# Mutating a nanobody against an Acinetobacter Xre family antitoxin

The target is the Xre family antitoxin component of a toxin-antitoxin system from an unclassified Acinetobacter.

Target sequence: MSSIAIQPDPKTFLAQAVFKAADQLGLSKTQLTSLIGWELNTIQQMENSAKLDPSSPQGESALLLIRLYQGLSAQMSDDPEWISNFMNTFNTASGDIPVQQIQTREGLVKVLNIVEAIKNR

Starting nanobody sequence: QVQLQESGGGLVAAGGSLRLSCAASGNTSNIKIMGWYRQAPGKERELVASIIGRSIILYADSVKGRFTISRDNAKNTVYLAMASLKPEDTAVYYCAASKGEFTNIDTIFRGDMDYWGQGTQVTVSS

Predicted structure:
Amino acid sequence: MSSIAIQPDPKTFLAQAVFKAADQLGLSKTQLTSLIGWELNTIQQMENSAKLDPSSPQGESALLLIRLYQGLSAQMSDDPEWISNFMNTFNTASGDIPVQQIQTREGLVKVLNIVEAIKNR
Amino acid sequence: QVQLQESGGGLVAAGGSLRLSCAASGNTSNIKIMGWYRQAPGKERELVASIIGRSIILYADSVKGRFTISRDNAKNTVYLAMASLKPEDTAVYYCAASKGEFTNIDTIFRGDMDYWGQGTQVTVSS
């Protein structure tokens, strides 16, 4: 009987986590491709067997997206209305609507910084 | 600052079920990750299940389909429902929580969590 690693593979884990985070933040798969840089067909094919290298540019963006979800989820009782309202309402501190803003890495960092400033004060 | 209290462990026959609970108290704001780990005698502590926020859930391959992690937001409590228990599941089970960010996957994978409970023994007899 061969011994197989029982622990999750980090690349598989990251891929699964980013798809769930995007869904929870209200990003469509098309909007996720704008941030990650994957082709839409690639995302659709990869959901069951996807791997995402945490050290790649795509992996770094995925980690930031998951971190944004963590910050929003931790603030309230995981109220879906609150997260949706935050993501879809113009934010004066970030200067734009967060869900539009996070489709680029630079915008994602800006929104993340605002959320983490609220959480960690 | 955060205290974690596990309950629900015990002795159970193979094939049986148990439900572990972990209540968080103290300064529980900003807890971003909660999870269950286990340590069998003579072995390293290993991840069993983790929950990030409310809905991002990870399981160790050895427990997929048998264990379910869940969180009661109103009570700051996380649960581990264990079914189809095997003697190999015998271990001390620890609740853990972190205020750290998810950007370090090793936090979850390697158990670099900020807060730990005292552990609850689960023993599965053959």
């Amino acid at each position: 009987m061969s011994s197989i690693a029982i622990q999750p593979d980090p690349k598989t884990f990251l891929a699964q986590a980013v798809f769930k985070a995007a869904d929870q933040l209200g990003l469509s798969k098309t909007q996720l491709t704008s941030l990650i840089g994957w082709e839409l067909n690639t995302i659709q094919q990869m959901e069951n067997s996807a791997k995402l290298d945490p050290s790649s540019p795509q992996g770094e963006s995925a980690l930031l997206l998951i971190r944004l979800y963590q910050g929003l989820s931790a603030q309230m009782s995981d109220d879906p209305e609150w997260i949706s309202n935050f993501m879809n309402t113009f934010n004066t501190a970030s200067g734009d609507i967060p869900v539009q803003q996070i489709q680029t890495r630079e915008g994602l960092v800006k929104v993340l910084n605002i959320v983490e400033a609220i959480k960690n004060r | 600052q955060v205290q974690l209290q596990e309950s629900g462990g015990g002795l159970v026959a193979a094939g049986g079920s148990l439900r572990l609970s972990c209540a968080a108290s103290g300064n529980t704001s900003n807890i971003k990750i909660m999870g269950w780990y286990r340590q069998a005698p003579g072995k390293e502590r290993e991840l069993v299940a983790s929950i990030i926020g409310r809905s991002i859930i990870l399981y160790a391959d050895s427990v997929k389909g048998r264990f379910t992690i869940s969180r009661d937001n109103a009570k700051n409590t996380v649960y581990l429902a264990m079914a189809s228990l095997k003697p190999e599941d015998t271990a001390v089970y620890y609740c853990a929580a972190s205020k750290g960010e998810f950007t370090n996957i090793d936090t979850i994978f390697r158990g670099d969590m900020d807060y730990w409970g005292q552990g609850t023994q689960v023993t599965v007899s053959s």

Every structure and effect described here is a computed prediction, untested by experiment.

## Step 1: R54K, F102I and F109I

The nanobody's R54, in CDR2, hydrogen-bonds to target Y69 and D78. In CDR3, F102 lies against target F13, L63, I66 and Q70, and F109 against P8. What happens with a lysine and two isoleucines in their places?

The predicted effect is positive, and this becomes the working design. K54 makes backbone hydrogen bonds to target Y69 and S73 and touches M76. I102 loses only target F13, while I109 spreads over Q7, P8, P10 and F13. Branched side chains may fit around that ring better, though no mutation can be credited individually.

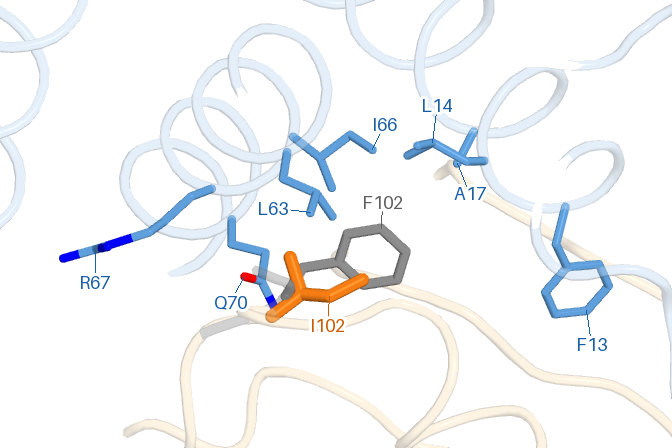
F102I near target F13, L63, I66 and Q70, with the old side chain gray, the new one orange and target residues blue. Throughout, dashed lines are the polar contacts of just the one model drawn; a bond that most other predictions lack is treated as absent in the text.

## Step 2: I56V

In CDR2, I56 nestles among target A17, K20, A21 and Y69. Does trimming it to valine matter?

The predicted effect is neutral, so isoleucine stays. Valine loses target A17 but holds the other three, which seems to be enough.

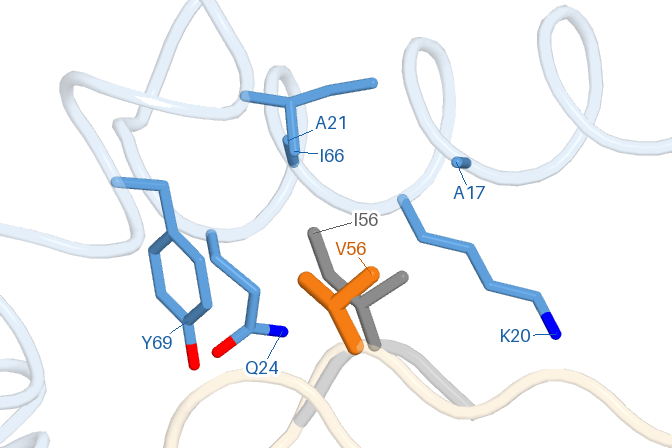
I56V beside target A17, K20, A21 and Y69.

## Step 3: S55G and E101V

CDR2's S55 hydrogen-bonds to target Q24 and, through its backbone, Y69. CDR3's E101 rests on target R67, close to the similarly acidic E116. How do glycine and valine fare here?

Together they have a positive predicted effect, and both are kept. G55 gives up target Q24 but retains the backbone bond, V101 still touches R67, and nanobody K54 gains D78. Relief of charge repulsion is a plausible reason, although glycine may contribute.

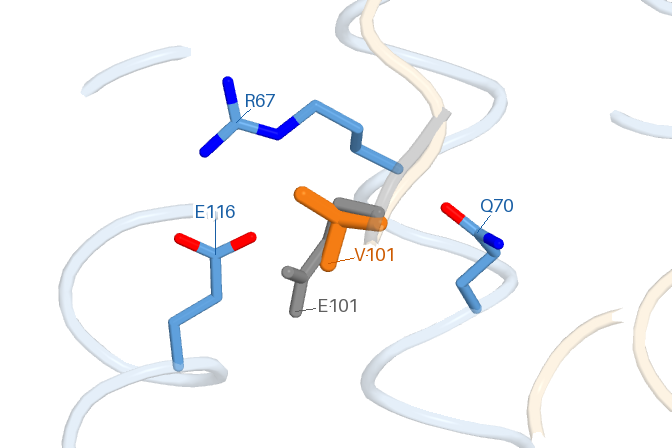
E101V with target R67, Q70 and E116.

## Step 4: K54D, I56L and D106F

K54 touches target D78, I56 occupies the patch between target A17 and Y69, and CDR3's D106 meets target P10. What if they become aspartate, leucine and phenylalanine?

The predicted effect is strongly negative, and the mutations are dropped. No reliable binding pose emerges. Placing an acid near target D78 could cause repulsion, but either other change might be responsible.

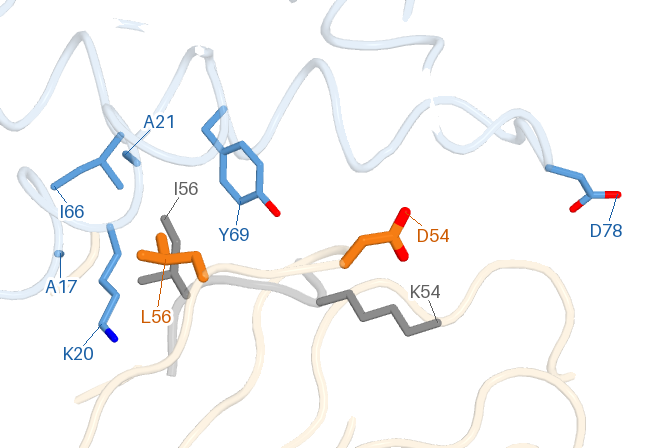
I56L and K54D with target A17, K20, Y69 and D78.

## Step 5: I33V, Y59T and I109V

CDR1's I33 grazes target Q70, CDR2's Y59 grazes target F13, and I109 covers target P8, P10 and F13. What does shrinking all three do?

It has a large negative predicted effect, leaving the working design unchanged. V33 and T59 remain peripheral. Nanobody L47 gains target P8, but V109 loses P10 and I102 loses L63 and I66. CDR3's hydrophobic packing appears to loosen, though the cause is not isolated.

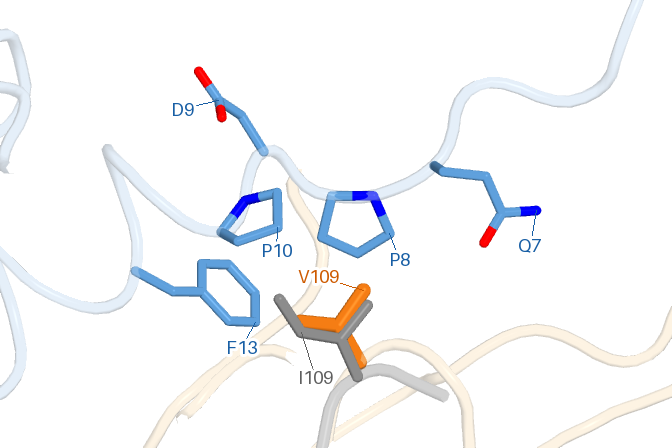
I109V beside target P8, P10 and F13.

## Step 6: L58R

CDR2's L58 lies across target F13, Q16, A17 and K20. How does arginine compare?

Its predicted effect is sharply negative, with no dependable pose, so leucine stays. A long, charged side chain probably suits neither this largely nonpolar patch nor the positive charge of target K20.

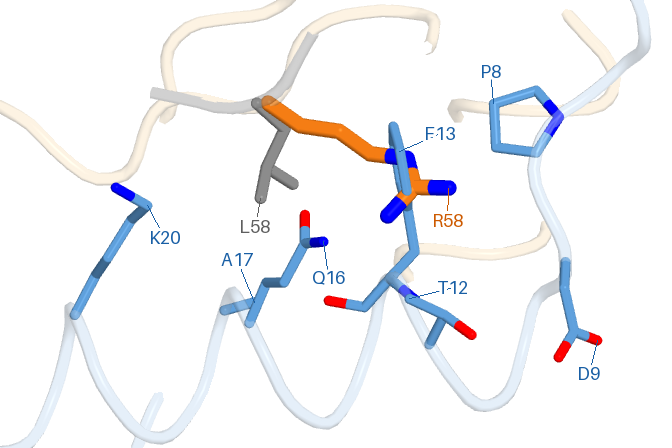
L58R laid onto the earlier design's pose, near target F13, Q16, A17 and K20.

## Step 7: N30R and I56F

CDR1's N30 has no stable contact, whereas I56 sits against target A17, K20, A21 and Y69. What comes of enlarging them to arginine and phenylalanine?

The pair is discarded after a strongly negative predicted effect. The nanobody cannot be placed with confidence. A ring may be too bulky beside the target's two alanines, but the arginine cannot be excluded as a cause.

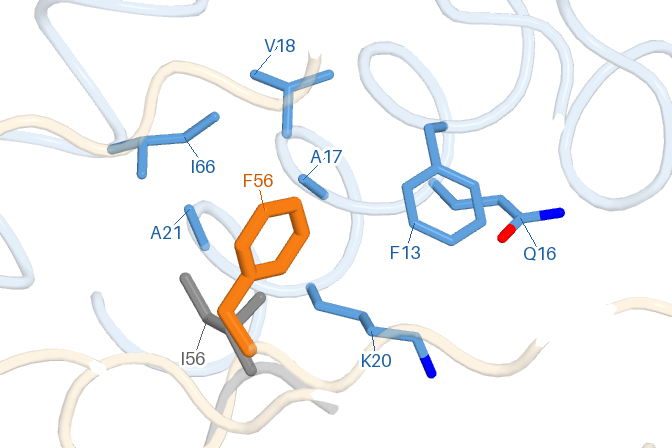
I56F overlaid on the earlier pose, with target A17, K20 and A21.

## Step 8: I56V

I56 still touches those four target residues, but unlike in step 2, it now follows a glycine. Does valine behave differently in this setting?

Again the predicted effect is neutral, and I56 remains. Valine reaches all four this time, and nanobody I52 gains target Y69. The extra methyl group seems dispensable.

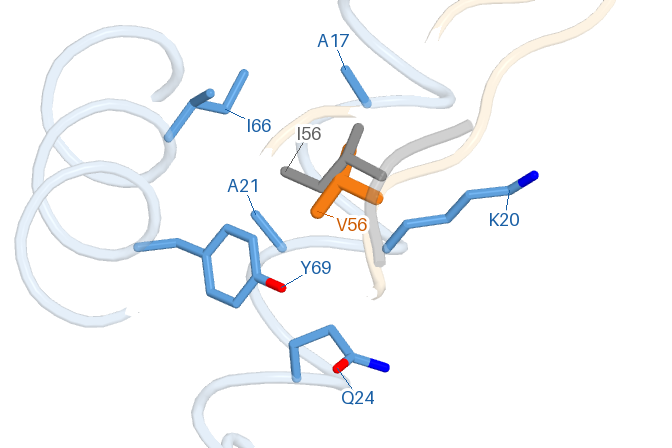
I56V among target A17, K20, A21 and Y69.

## Step 9: K32Q

CDR1's K32 only brushes target Q70. What does an uncharged glutamine do there?

The predicted effect is positive, and Q32 joins the working design. Both Q32 and V101 now rest against target Q70, while K54 loses D78. The shorter amide may settle more easily here, and it removes a positive charge from the vicinity of target K119.

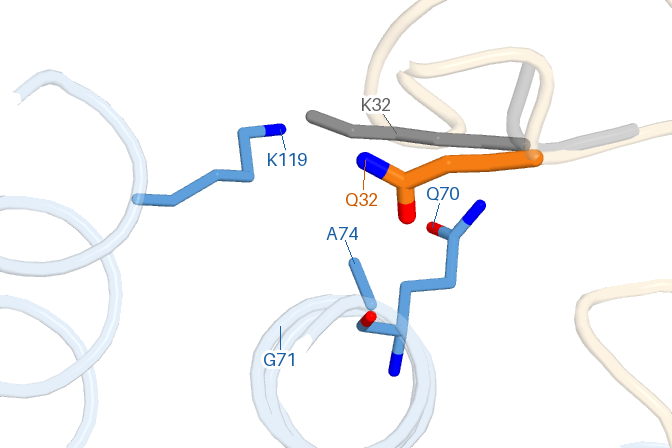
K32Q near target Q70, A74 and K119.

## Step 10: Q32D, I102G and I109W

Q32 touches target Q70, I102 contacts L63 and I66 and hydrogen-bonds to Q70, and I109 covers P8, P10 and F13. How do aspartate, glycine and tryptophan compare?

Their predicted effect is negative, so none is kept. D32 and G102 hardly reach the target, and the backbone bond to Q70 disappears. W109 trades target P8 for P54. Losing the hydrophobic side chain at 102 is a likely cost, though the others may share the blame.

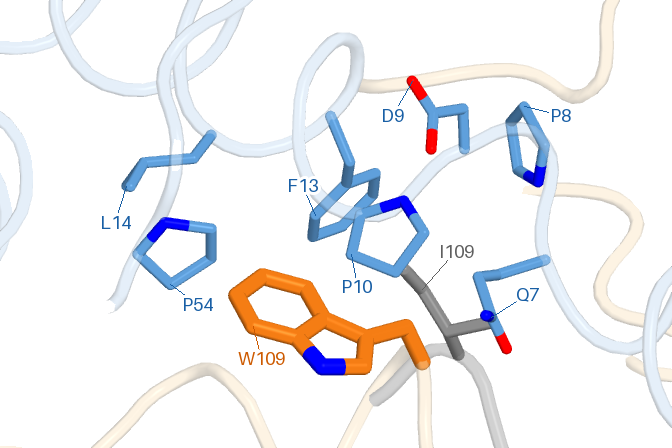
I109W with target P8, P10, F13 and P54.

## Step 11: I56V, T103S and R110N

I56 holds its patch around target A21, while in CDR3, T103 skims target L63 and R110 has no lasting contact. What if valine, serine and asparagine replace them?

The predicted effect is about nil, and the working design stands. V56 keeps the same contacts, S103 and N110 stay marginal, and K54 regains target D78. The two CDR3 side chains probably contribute little.

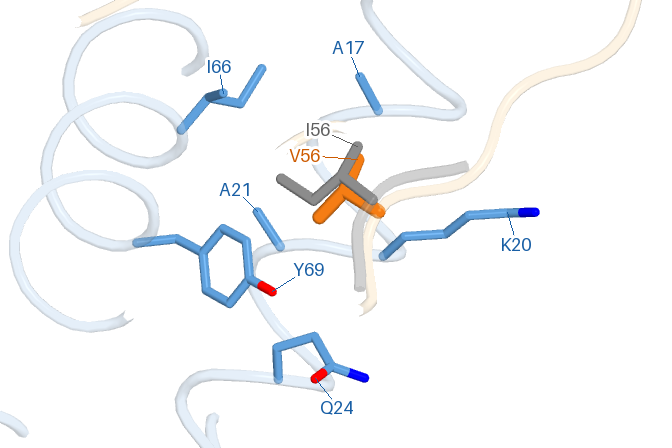
I56V next to target A17, K20, A21 and Y69.

## Step 12: I33E and I52N

I33 lies at the fringe of target Q70, and CDR2's I52 presses directly against it. What happens when both turn polar?

A strongly negative predicted effect rules the pair out. Without a trustworthy pose, contacts cannot explain it. These isoleucines may support the nanobody's loops or provide a nonpolar surface for the target helix.

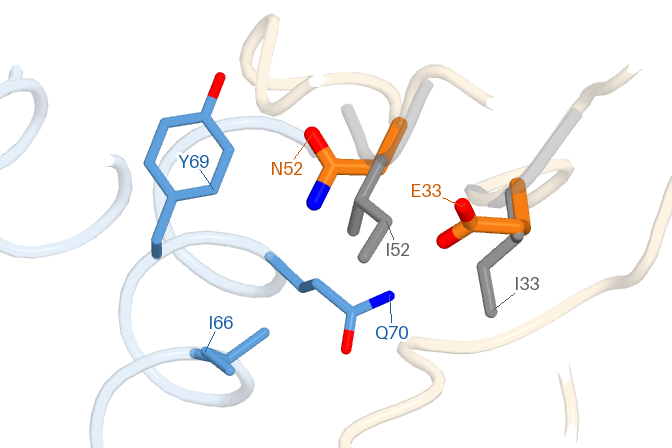
I52N and I33E placed on the earlier pose, by target I66, Y69 and Q70.

## Step 13: I52Y and I108V

I52 leans on target Q70, and CDR3's I108 scarcely reaches target F13. How does the design respond to tyrosine and valine?

The predicted effect is heavily negative, no convincing pose is found, and both isoleucines stay. Tyrosine may crowd the target helix, although its effect is not separated from the valine's.

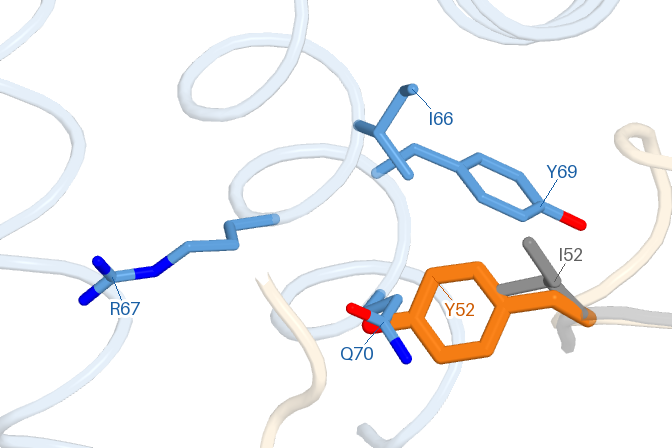
I52Y superimposed on the earlier pose, beside target I66, Y69 and Q70.

## Step 14: I56Y and Y59M

I56 contacts target A17, K20, A21 and Y69, while Y59 is at the edge of target F13. What do tyrosine and methionine bring?

They bring a large negative predicted effect and are set aside. The pose is uncertain. As in step 7, a ring at 56 may not fit, though neither step tests one alone.

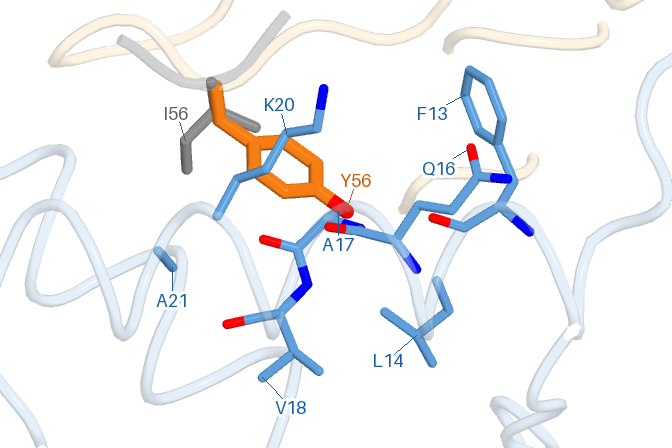
I56Y laid onto the earlier pose, near target A17, K20 and A21.

## Step 15: L58I

L58 spans target F13, Q16 and A17. Does its isomer, isoleucine, make a difference?

It does: the predicted effect is negative, and leucine is retained. I58 touches only target F13. Branching closer to the backbone apparently costs the reach to Q16 and A17, suggesting that shape matters alongside hydrophobicity.

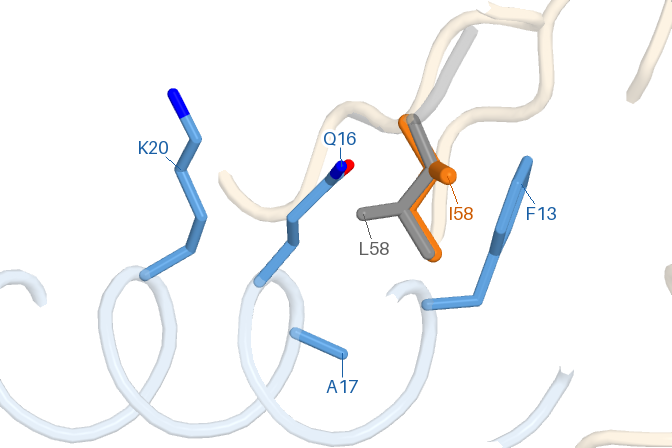
L58I with target F13, Q16, A17 and K20.

## Step 16: S50A, L58R and I105V

CDR2's S50 brushes target F13, L58 covers F13, Q16 and A17, and CDR3's I105 meets P10, F13 and L14. What follows from alanine, arginine and valine?

The predicted effect is strongly negative, with no credible pose, and all three are dropped. L58R did similar damage alone, so this says little about the other two.

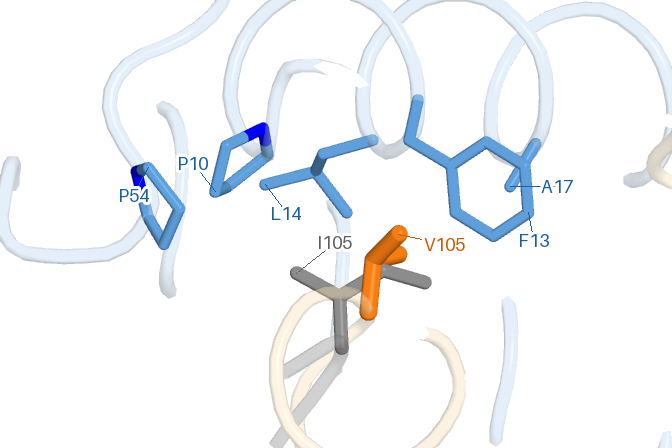
I105V overlaid on the earlier pose, beside target P10, F13 and L14.

## Step 17: I57A and N104S

CDR2's I57 hydrogen-bonds through its backbone to target K20, and CDR3's N104 just reaches target L63. What do the smaller alanine and serine change?

The predicted effect is positive, and both are carried forward. A57 preserves the backbone bond and S104 stays peripheral. Elsewhere, target D78 gains a contact with K54 and a hydrogen bond from nanobody framework residue N73. A subtle repositioning may help, since contacts at the mutated sites do not explain the gain.

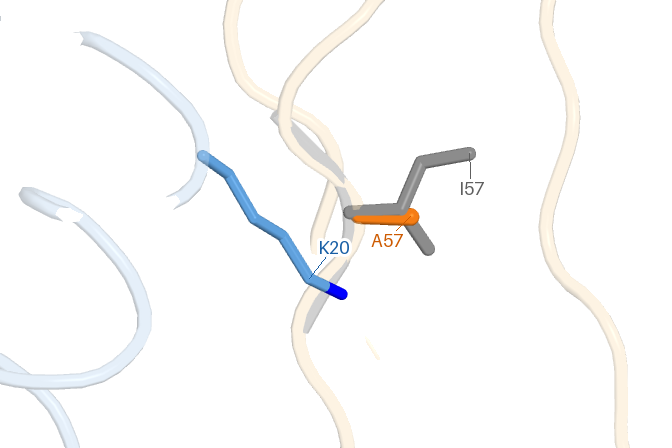
I57A beside target K20.

## The resulting design

The best design overall carries K32Q, R54K, S55G, I57A, E101V, F102I, N104S and F109I. Their combined predicted effect relative to the start is strongly positive, and the interface is modelled with confidence.

Final sequence: QVQLQESGGGLVAAGGSLRLSCAASGNTSNIQIMGWYRQAPGKERELVASIIGKGIALYADSVKGRFTISRDNAKNTVYLAMASLKPEDTAVYYCAASKGVITSIDTIIRGDMDYWGQGTQVTVSS

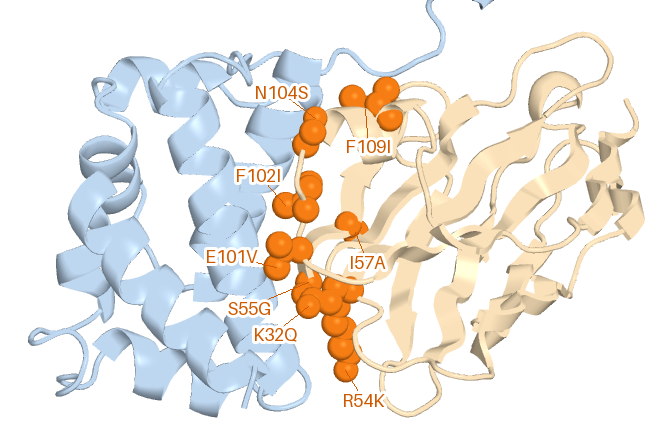
The whole final complex, with the target pale blue, the nanobody pale orange and side chains that differ from the start as orange spheres.

## What this target wants from a binder

The predictions favor medium-sized aliphatic side chains against the target's helices. In CDR3, I105 and I109 gather around target P10 and F13, while I102 covers L63, I66 and Q70. In CDR2, I52 meets target I66 and Q70, position 56 takes isoleucine or valine against target A17, K20, A21 and Y69, and position 58 prefers leucine across target F13, Q16 and A17.

Backbone hydrogen bonds tie nanobody positions 54 and 55 to target Y69, 57 to K20, and 102 to Q70. Around them, the favored design places uncharged Q32 and V101 by target Q70, and K54 and N73 by target D78.

The clearest things to avoid are arginine and isoleucine at nanobody position 58. With less certainty, because the mutations came in combinations, the predictions also disfavor aromatic rings at 56, asparagine or tyrosine at 52, an acid at 54, and reducing the side chains at 102 or 109 below the size of isoleucine.